# Maturing a nanobody against an HPr-domain surface

This site poses a problem of mixed chemistry. A greasy helical ridge runs through its middle, and such a surface wants to be covered by nonpolar side chains. Positively charged arginines crowd one flank, while acidic residues and a lysine sit on the other. A good binder must bury the ridge and also answer charges of both signs.

The target is an HPr domain-containing protein from Oscillospiraceae; HPr proteins are best known as phosphate carriers in bacterial sugar uptake. The binder is a nanobody, numbered sequentially along its chain. Every structure and every verdict below came from computation, and nothing was measured, so whether any of these designs binds is unknown.

Target sequence: MTVVRKFRSAEELRCLRRMACSVPEEVMLRETEGDVLADAKSLIGLFALDYSRPVCIVTDSQELLSQLDYLDEEARCASF

Starting nanobody: QVQLQESGGGLVQAGGSLRLSCAASERIFSRLDMGWFRQAPGREREFLAQIRAIGGKKYYAESVKDRTTISRDNAKNTVYLEMNNLNADDTGIYFCAAAGDYDDDDDDDTLYWGQGTQVTVSS

Predicted starting complex, target first:
Amino acid sequence: MTVVRKFRSAEELRCLRRMACSVPEEVMLRETEGDVLADAKSLIGLFALDYSRPVCIVTDSQELLSQLDYLDEEARCASF
Amino acid sequence: QVQLQESGGGLVQAGGSLRLSCAASERIFSRLDMGWFRQAPGREREFLAQIRAIGGKKYYAESVKDRTTISRDNAKNTVYLEMNNLNADDTGIYFCAAAGDYDDDDDDDTLYWGQGTQVTVSS
Repeated sequence: MTVVRKFRSAEELRCLRRMACSVPEEVMLRETEGDVLADAKSLIGLFALDYSRPVCIVTDSQELLSQLDYLDEEARCASF
Repeated sequence: QVQLQESGGGLVQAGGSLRLSCAASERIFSRLDMGWFRQAPGREREFLAQIRAIGGKKYYAESVKDRTTISRDNAKNTVYLEMNNLNADDTGIYFCAAAGDYDDDDDDDTLYWGQGTQVTVSS
């Protein structure tokens, strides 16, 4: 499963990492025009990509995919 | 705190190779994800390679994946970067990075960076 998403802040990236760490499935990131895969569970992986453009989120986790819809609304990773 | 020290930089001929080392001060180095980045003058820092702590999986930037190898030696607390077939565009400061995610901290979302080592490729 692949979802294309624009990340607009470092806080959104930290949110993604927390969500990725909460699921057992792999969560990978890829630039839309490249083959580089980065592990979304790792801070180095998050800082490996260029976020000026949308990136691909690649995972089989249905739980993660459902949480991405929540993140698209204005509720970042904002629980305290 | 993790302290990182890069070495192995310097002047290299075009077509040559670089071999960089990064020694970490952290006793639990085997739990750190390690990576290499670089920055050319006037440009943003660019990812080159990562090696995960768990499983040792390696990831490379598309632009360098065909000539670059990252490796680690947990007994020496050291991560390595080897890059072949250098050209002038490889000139820049090369940085080692570390990230740990063990439970001795609340929400430690910090990357640790070395001071960098200069690599200059003569054309």

On the target, L43, I44, F47 and A48 form the ridge, R14, R17 and R18 the basic flank, and E26, D35, D39 and K41 the other side. In the starting model, the binder's L111 covered L43, I44 and F47, its R52 paired with D39, its K57 paired with E26, and its D109 paired with R17. Each mutant below was built on the running best, which changed only when a mutant was predicted to be better.

## CDR2 and the far end of CDR3

The first mutant carried G56L, a replacement in CDR2. The calculation placed it level with the starting design, which stayed the running best. G56 had no steady contact with the target, and neither did L56. A larger nonpolar side chain that finds no partner would be expected to change little.

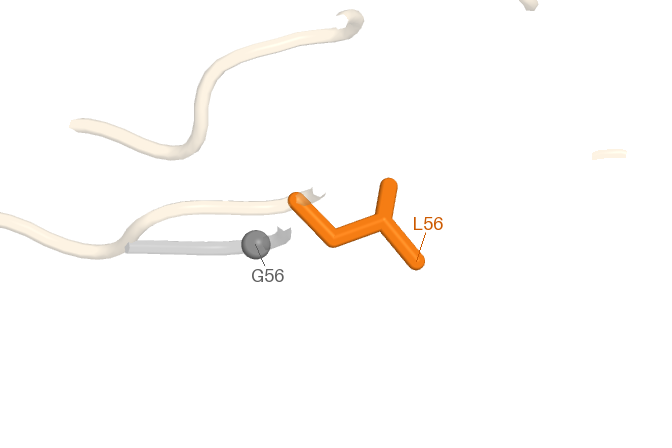
Close-up of G56L, with the old side chain in gray and the new one in orange; no target residue (blue) is close enough to be drawn. These views use one predicted model apiece and draw its polar contacts as dashes; the text goes by what most predictions agree on, which may be fewer bonds.

Next came G55D in CDR2 together with D109S in CDR3. The pair was favored by the calculation and became the running best. D55 touched nothing steadily, and S109 only grazed R14 and L43, giving up D109's salt bridge to R17. Elsewhere, the binder's Q50 shifted its hydrogen bond from S42 to D39 and added one to the backbone of G45. Those gains may have helped, but the contacts do not settle which replacement mattered.

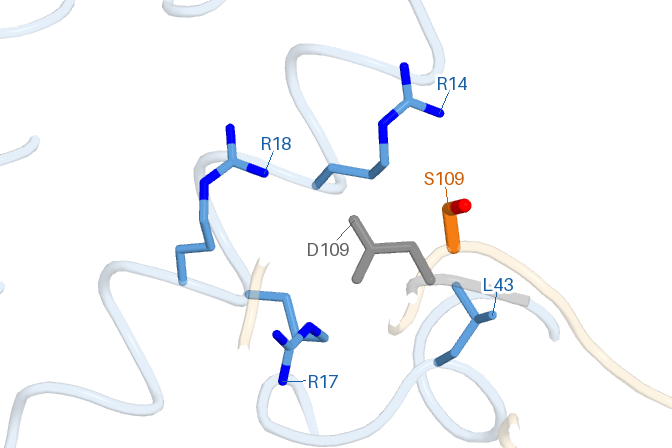
Close-up of D109S, with target residues R14, R17, R18 and L43.

Q50Y then tested that same CDR2 position. It came out behind in the prediction, and the running best was kept. Q50 had bonded to D39 and to the backbone of G45 while resting against I44. Y50 held on to the D39 bond and touched more of the surface, including S42, but the bond to G45's backbone was gone. The added aromatic contact apparently did not repay that loss.

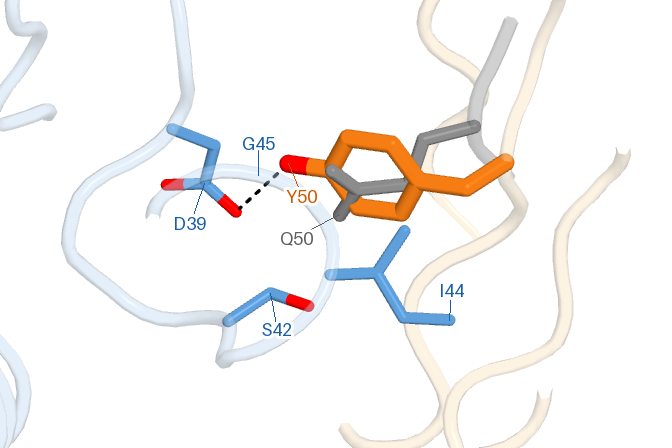
Close-up of Q50Y, with target residues D39, S42, I44 and G45.

## L111 over the ridge, and the residues around it

The next mutant joined G35Y in CDR1 to L111R in CDR3. It was strongly disfavored by the calculation, so the running best stood. G35 had lightly touched I44, and L111 had covered L43, I44 and F47. The model gave no dependable placement for the mutant, so its new contacts cannot be read. A charged arginine is a poor match for a nonpolar ridge, though this pair alone could not separate L111R from G35Y.

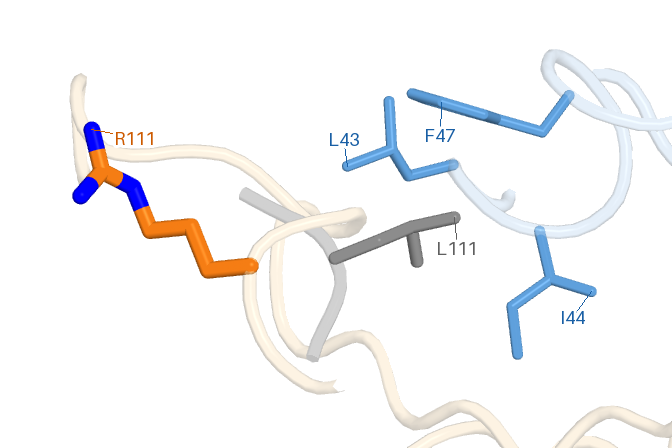
Close-up of L111R laid onto the earlier design's pose, with target residues L43, I44 and F47.

Four replacements followed together: G35K, R52K, Y59N and L111I. The mutant fell far behind in the prediction and was set aside. Before the change, R52 paired with E26 and D39, while Y59 bonded to E26 and lay against M28 and D39. Again no trustworthy pose emerged. Loss of the Y59 ring may have contributed, but K52 kept its positive charge and I111 stayed nonpolar, so the blame cannot be divided.

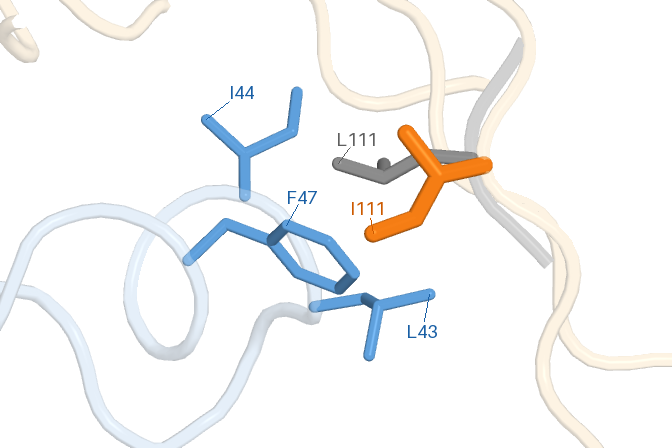
Close-up of L111I laid onto the earlier design's pose, with target residues L43, I44 and F47.

R52H, Y59I, S109Q and L111Q made up the next mutant. The calculation disfavored it heavily, and the running best was unchanged. The replacements touched the acidic side, the ridge and the arginine flank at once, and the complex could not be placed with confidence. Polar Q111 probably suited the ridge less well than leucine, but the other three changes may have cost as much.

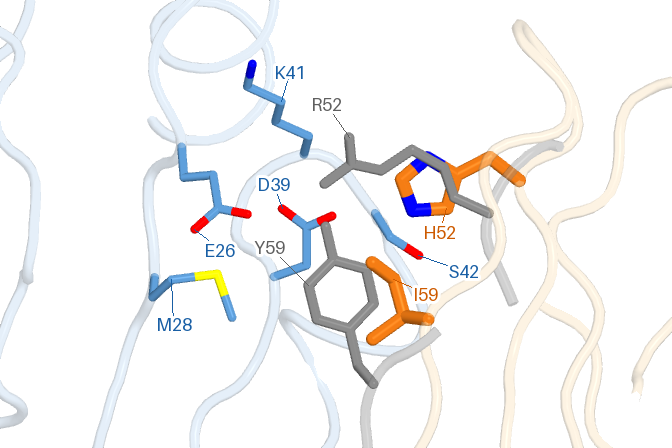
Close-up of R52H and Y59I, with target residues E26, M28, D39, K41 and S42.

L111R was then tried alone. It too came out far behind in the prediction, leaving the running best in place. With no other change present, this large loss belongs to position 111. L111 had rested on L43, I44 and F47; R111 had no reliable modelled position. The likeliest reason is that a positive charge replaced a nonpolar contact.

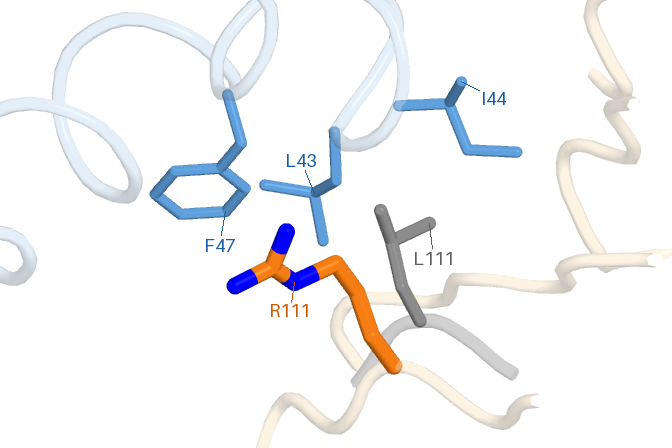
Close-up of L111R as a single replacement, with target residues L43, I44 and F47.

Another mutant combined D33L and G35N in CDR1 with D105S and S109R in CDR3. It was disfavored by a wide margin, and the running best carried on. D33 had bonded to S42, S109 had just reached R14 and L43, and D105 had no steady contact. No pose could be relied on afterward. R109 would bring positive charge toward the target's R14, a plausible source of repulsion, though four changes were in play.

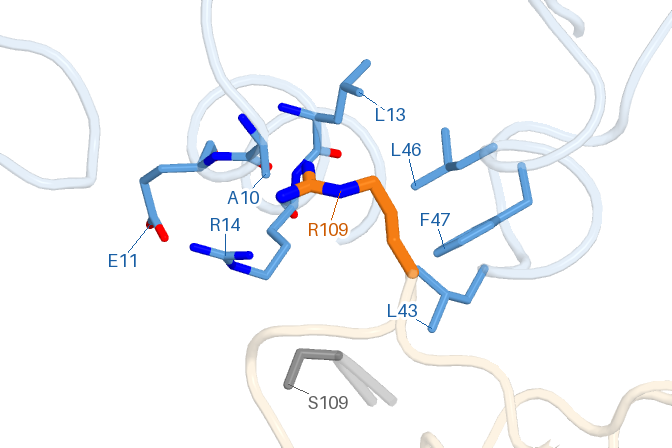
Close-up of S109R laid onto the earlier design's pose, with target residues A10, E11, L13, R14, L43, L46 and F47.

## CDR3 beside the arginines, and R52 across the site

G100K was a single replacement in CDR3. It was favored by the calculation and became the running best. Neither G100 nor K100 held a steady contact, so the new side chain did not act directly on the target in the model. Instead, the binder's D103 gained salt bridges to R17 and R18. That pairing of opposite charges may explain the gain.

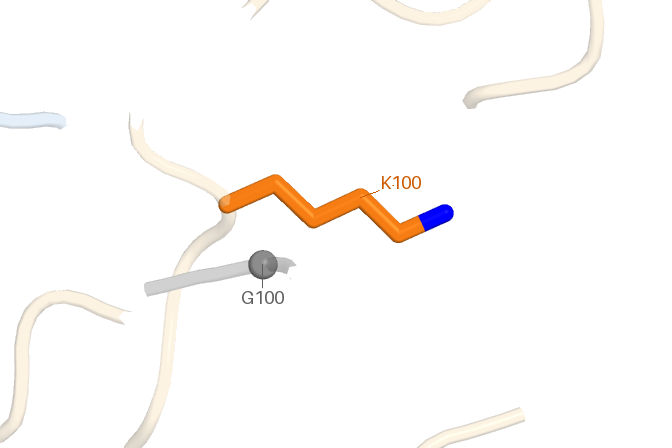
Close-up of G100K; no target residue is close enough to be drawn.

R52F and A99F came next, one in CDR2 and one in CDR3. The mutant dropped far behind in the prediction, and the running best held. R52 had paired with D39 and lain along K41, despite the like charge there; A99 had rested on L43 and I44. The new pose was not dependable. F52 could not pair with D39, which probably hurt, but A99F may share the blame.

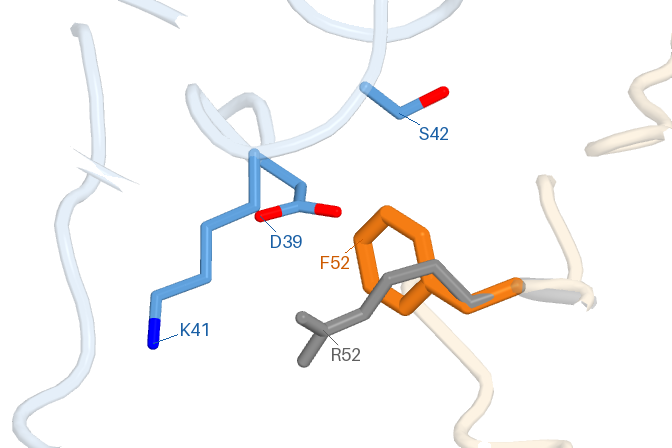
Close-up of R52F laid onto the earlier design's pose, with target residues D39, K41 and S42.

The following mutant brought back G56L and added K58T, D101A and S109D. It came out ahead in the prediction and became the running best. L56 and T58 had no steady contact, and A101 only brushed R17, as D101 had. D109 now paired with R14 and R17, where S109 had a hydrogen bond to R14, and the backbone of K100 bonded to R17. Against that, D103 lost its salt bridge to R17 and L111 its contact with L43. An acid facing two arginines is a reasonable explanation, not an isolated one.

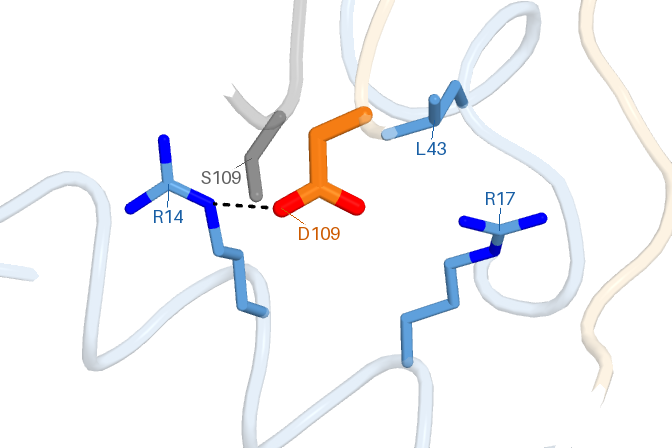
Close-up of S109D, with target residues R14, R17 and L43.

## The outer loops and position 109

I28N in CDR1 and I54S in CDR2 were tried as a pair. The calculation saw no real difference, so neither was carried forward. Both positions lacked steady target contacts before and after, which fits a neutral result.

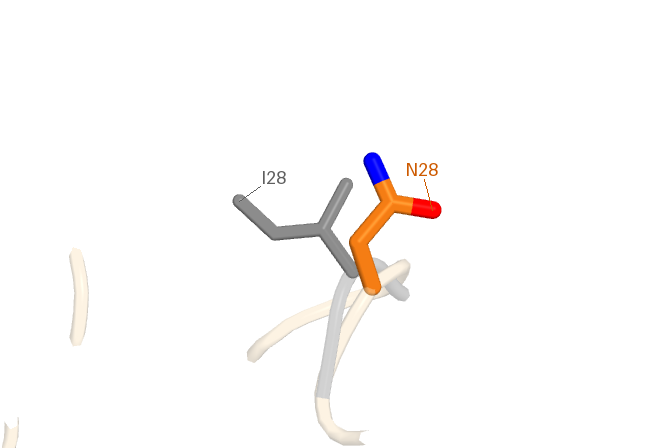
Close-up of I28N; no target residue is close enough to be drawn.

I54S was then tested alone. It, too, ranked about even with the running best, which remained. S54 made no steady contact. Elsewhere, the backbone of E62 gained a hydrogen bond to the backbone of D35, while D109 lost its salt bridge to R17; these shifts may have offset each other.

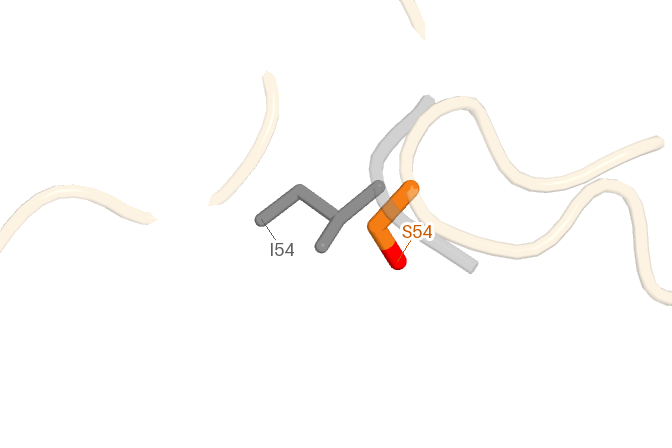
Close-up of I54S; no target residue is close enough to be drawn.

Another mutant combined I28N, L32Y, D104P and D109H. It was favored by the calculation and became the running best. N28, Y32 and P104 made no steady contact. H109 exchanged D109's salt bridges to R14 and R17 for a hydrogen bond to R14, still resting against that arginine. The contacts do not show why this was an improvement, and no single replacement can claim it.

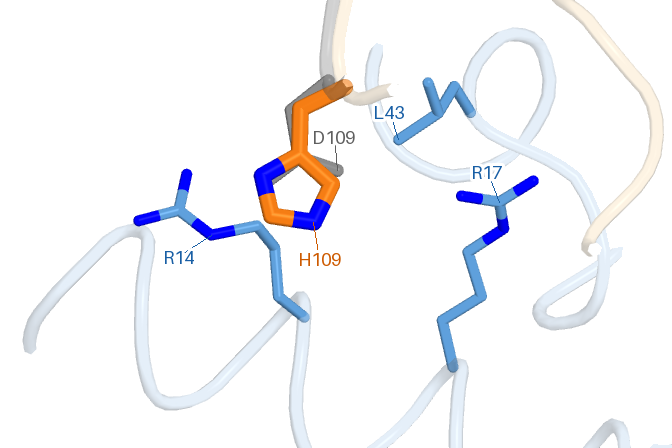
Close-up of D109H, with target residues R14, R17 and L43.

## R52 and D33 at the acidic side

D33G in CDR1 was paired with R52L in CDR2. The result was strongly disfavored by the calculation, and the running best stayed. D33's bond to S42 vanished, leaving G33 to brush I44. R52's salt bridges to E26 and D39 shrank to a faint touch on D39 by L52. Hydrogen bonds from Q50 to D39, Y59 to E26 and H109 to R14 disappeared too. Removing polar and charged partners together plausibly loosened the predicted interface, but the two effects cannot be separated.

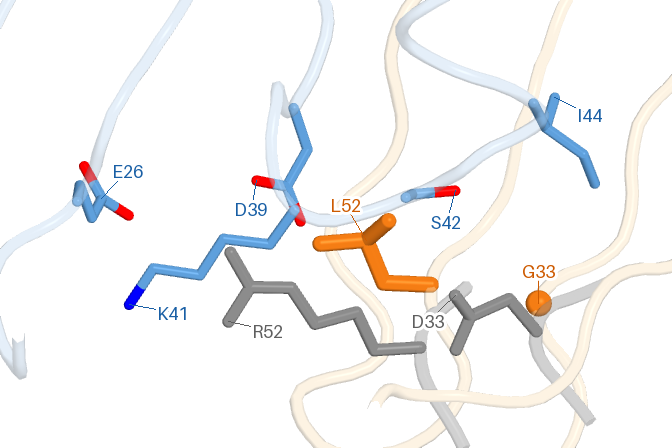
Close-up of R52L and D33G, with target residues E26, D39, K41, S42 and I44.

R52Y changed the arginine alone. It came out far behind in the prediction and was not carried forward. Y52 bonded to D39 and lay against D39 and S42, but both salt bridges were lost. Q50 moved its bond from D39 back to S42, and contacts from Y59 to D39 and from Y102 to R18 were lost. A neutral tyrosine apparently could not replace a positive charge between two acids.

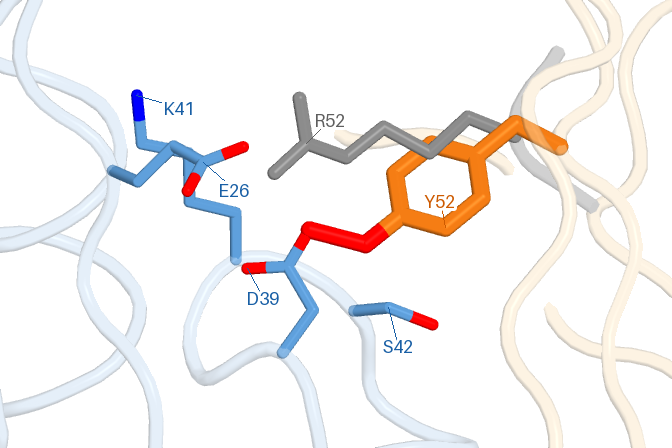
Close-up of R52Y, with target residues E26, D39, K41 and S42.

The overall best was therefore the mutant that introduced I28N, L32Y, D104P and D109H, built on the earlier gains. It ranked far ahead of the starting design, with a confidently predicted interface.

Final nanobody: QVQLQESGGGLVQAGGSLRLSCAASERNFSRYDMGWFRQAPGREREFLAQIRAIDLKTYYAESVKDRTTISRDNAKNTVYLEMNNLNADDTGIYFCAAAKAYDPDDDDHTLYWGQGTQVTVSS

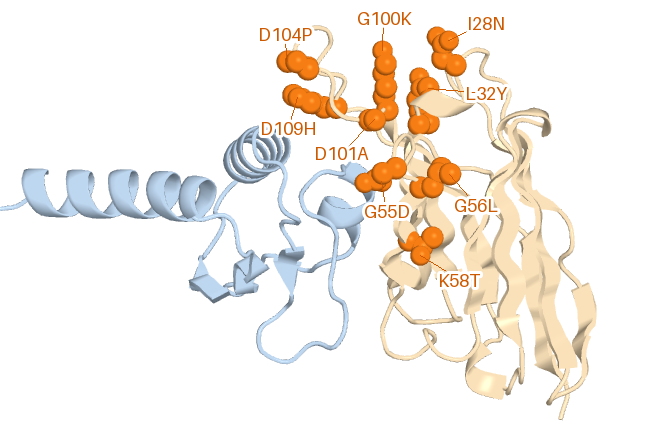
The whole final complex, with the target in pale blue, the binder in pale orange and the side chains that differ from the start as orange spheres.

## What this target wants from a binder

The predictions favor a nonpolar side chain at 111, over the target's ridge. L111R failed badly on its own; glutamine and isoleucine failed only in company, so isoleucine remains an open question. They also favor arginine at 52, facing E26 and D39. Tyrosine there was heavily disfavored alone, and lysine, histidine, phenylalanine and leucine all appeared in mutants that fell far behind.

At 50, glutamine is preferred to tyrosine. D33, Y59 and A99 look worth keeping for their contacts, but they were changed only alongside other residues. F37, F47, K57 and W113 also contribute to the final modelled interface, though none was tested.

Near the target's arginines, G100K helped by itself. Position 109 is less clear: serine, aspartate and histidine each arrived in a favored combination, whereas glutamine and arginine arrived in strongly disfavored ones. Adding positive charge there seems unwise. Positions without steady contacts, such as 54 and 56, tolerated single replacements with little predicted effect. Above all, the predictions advise against putting charge on the ridge or taking it away from R52.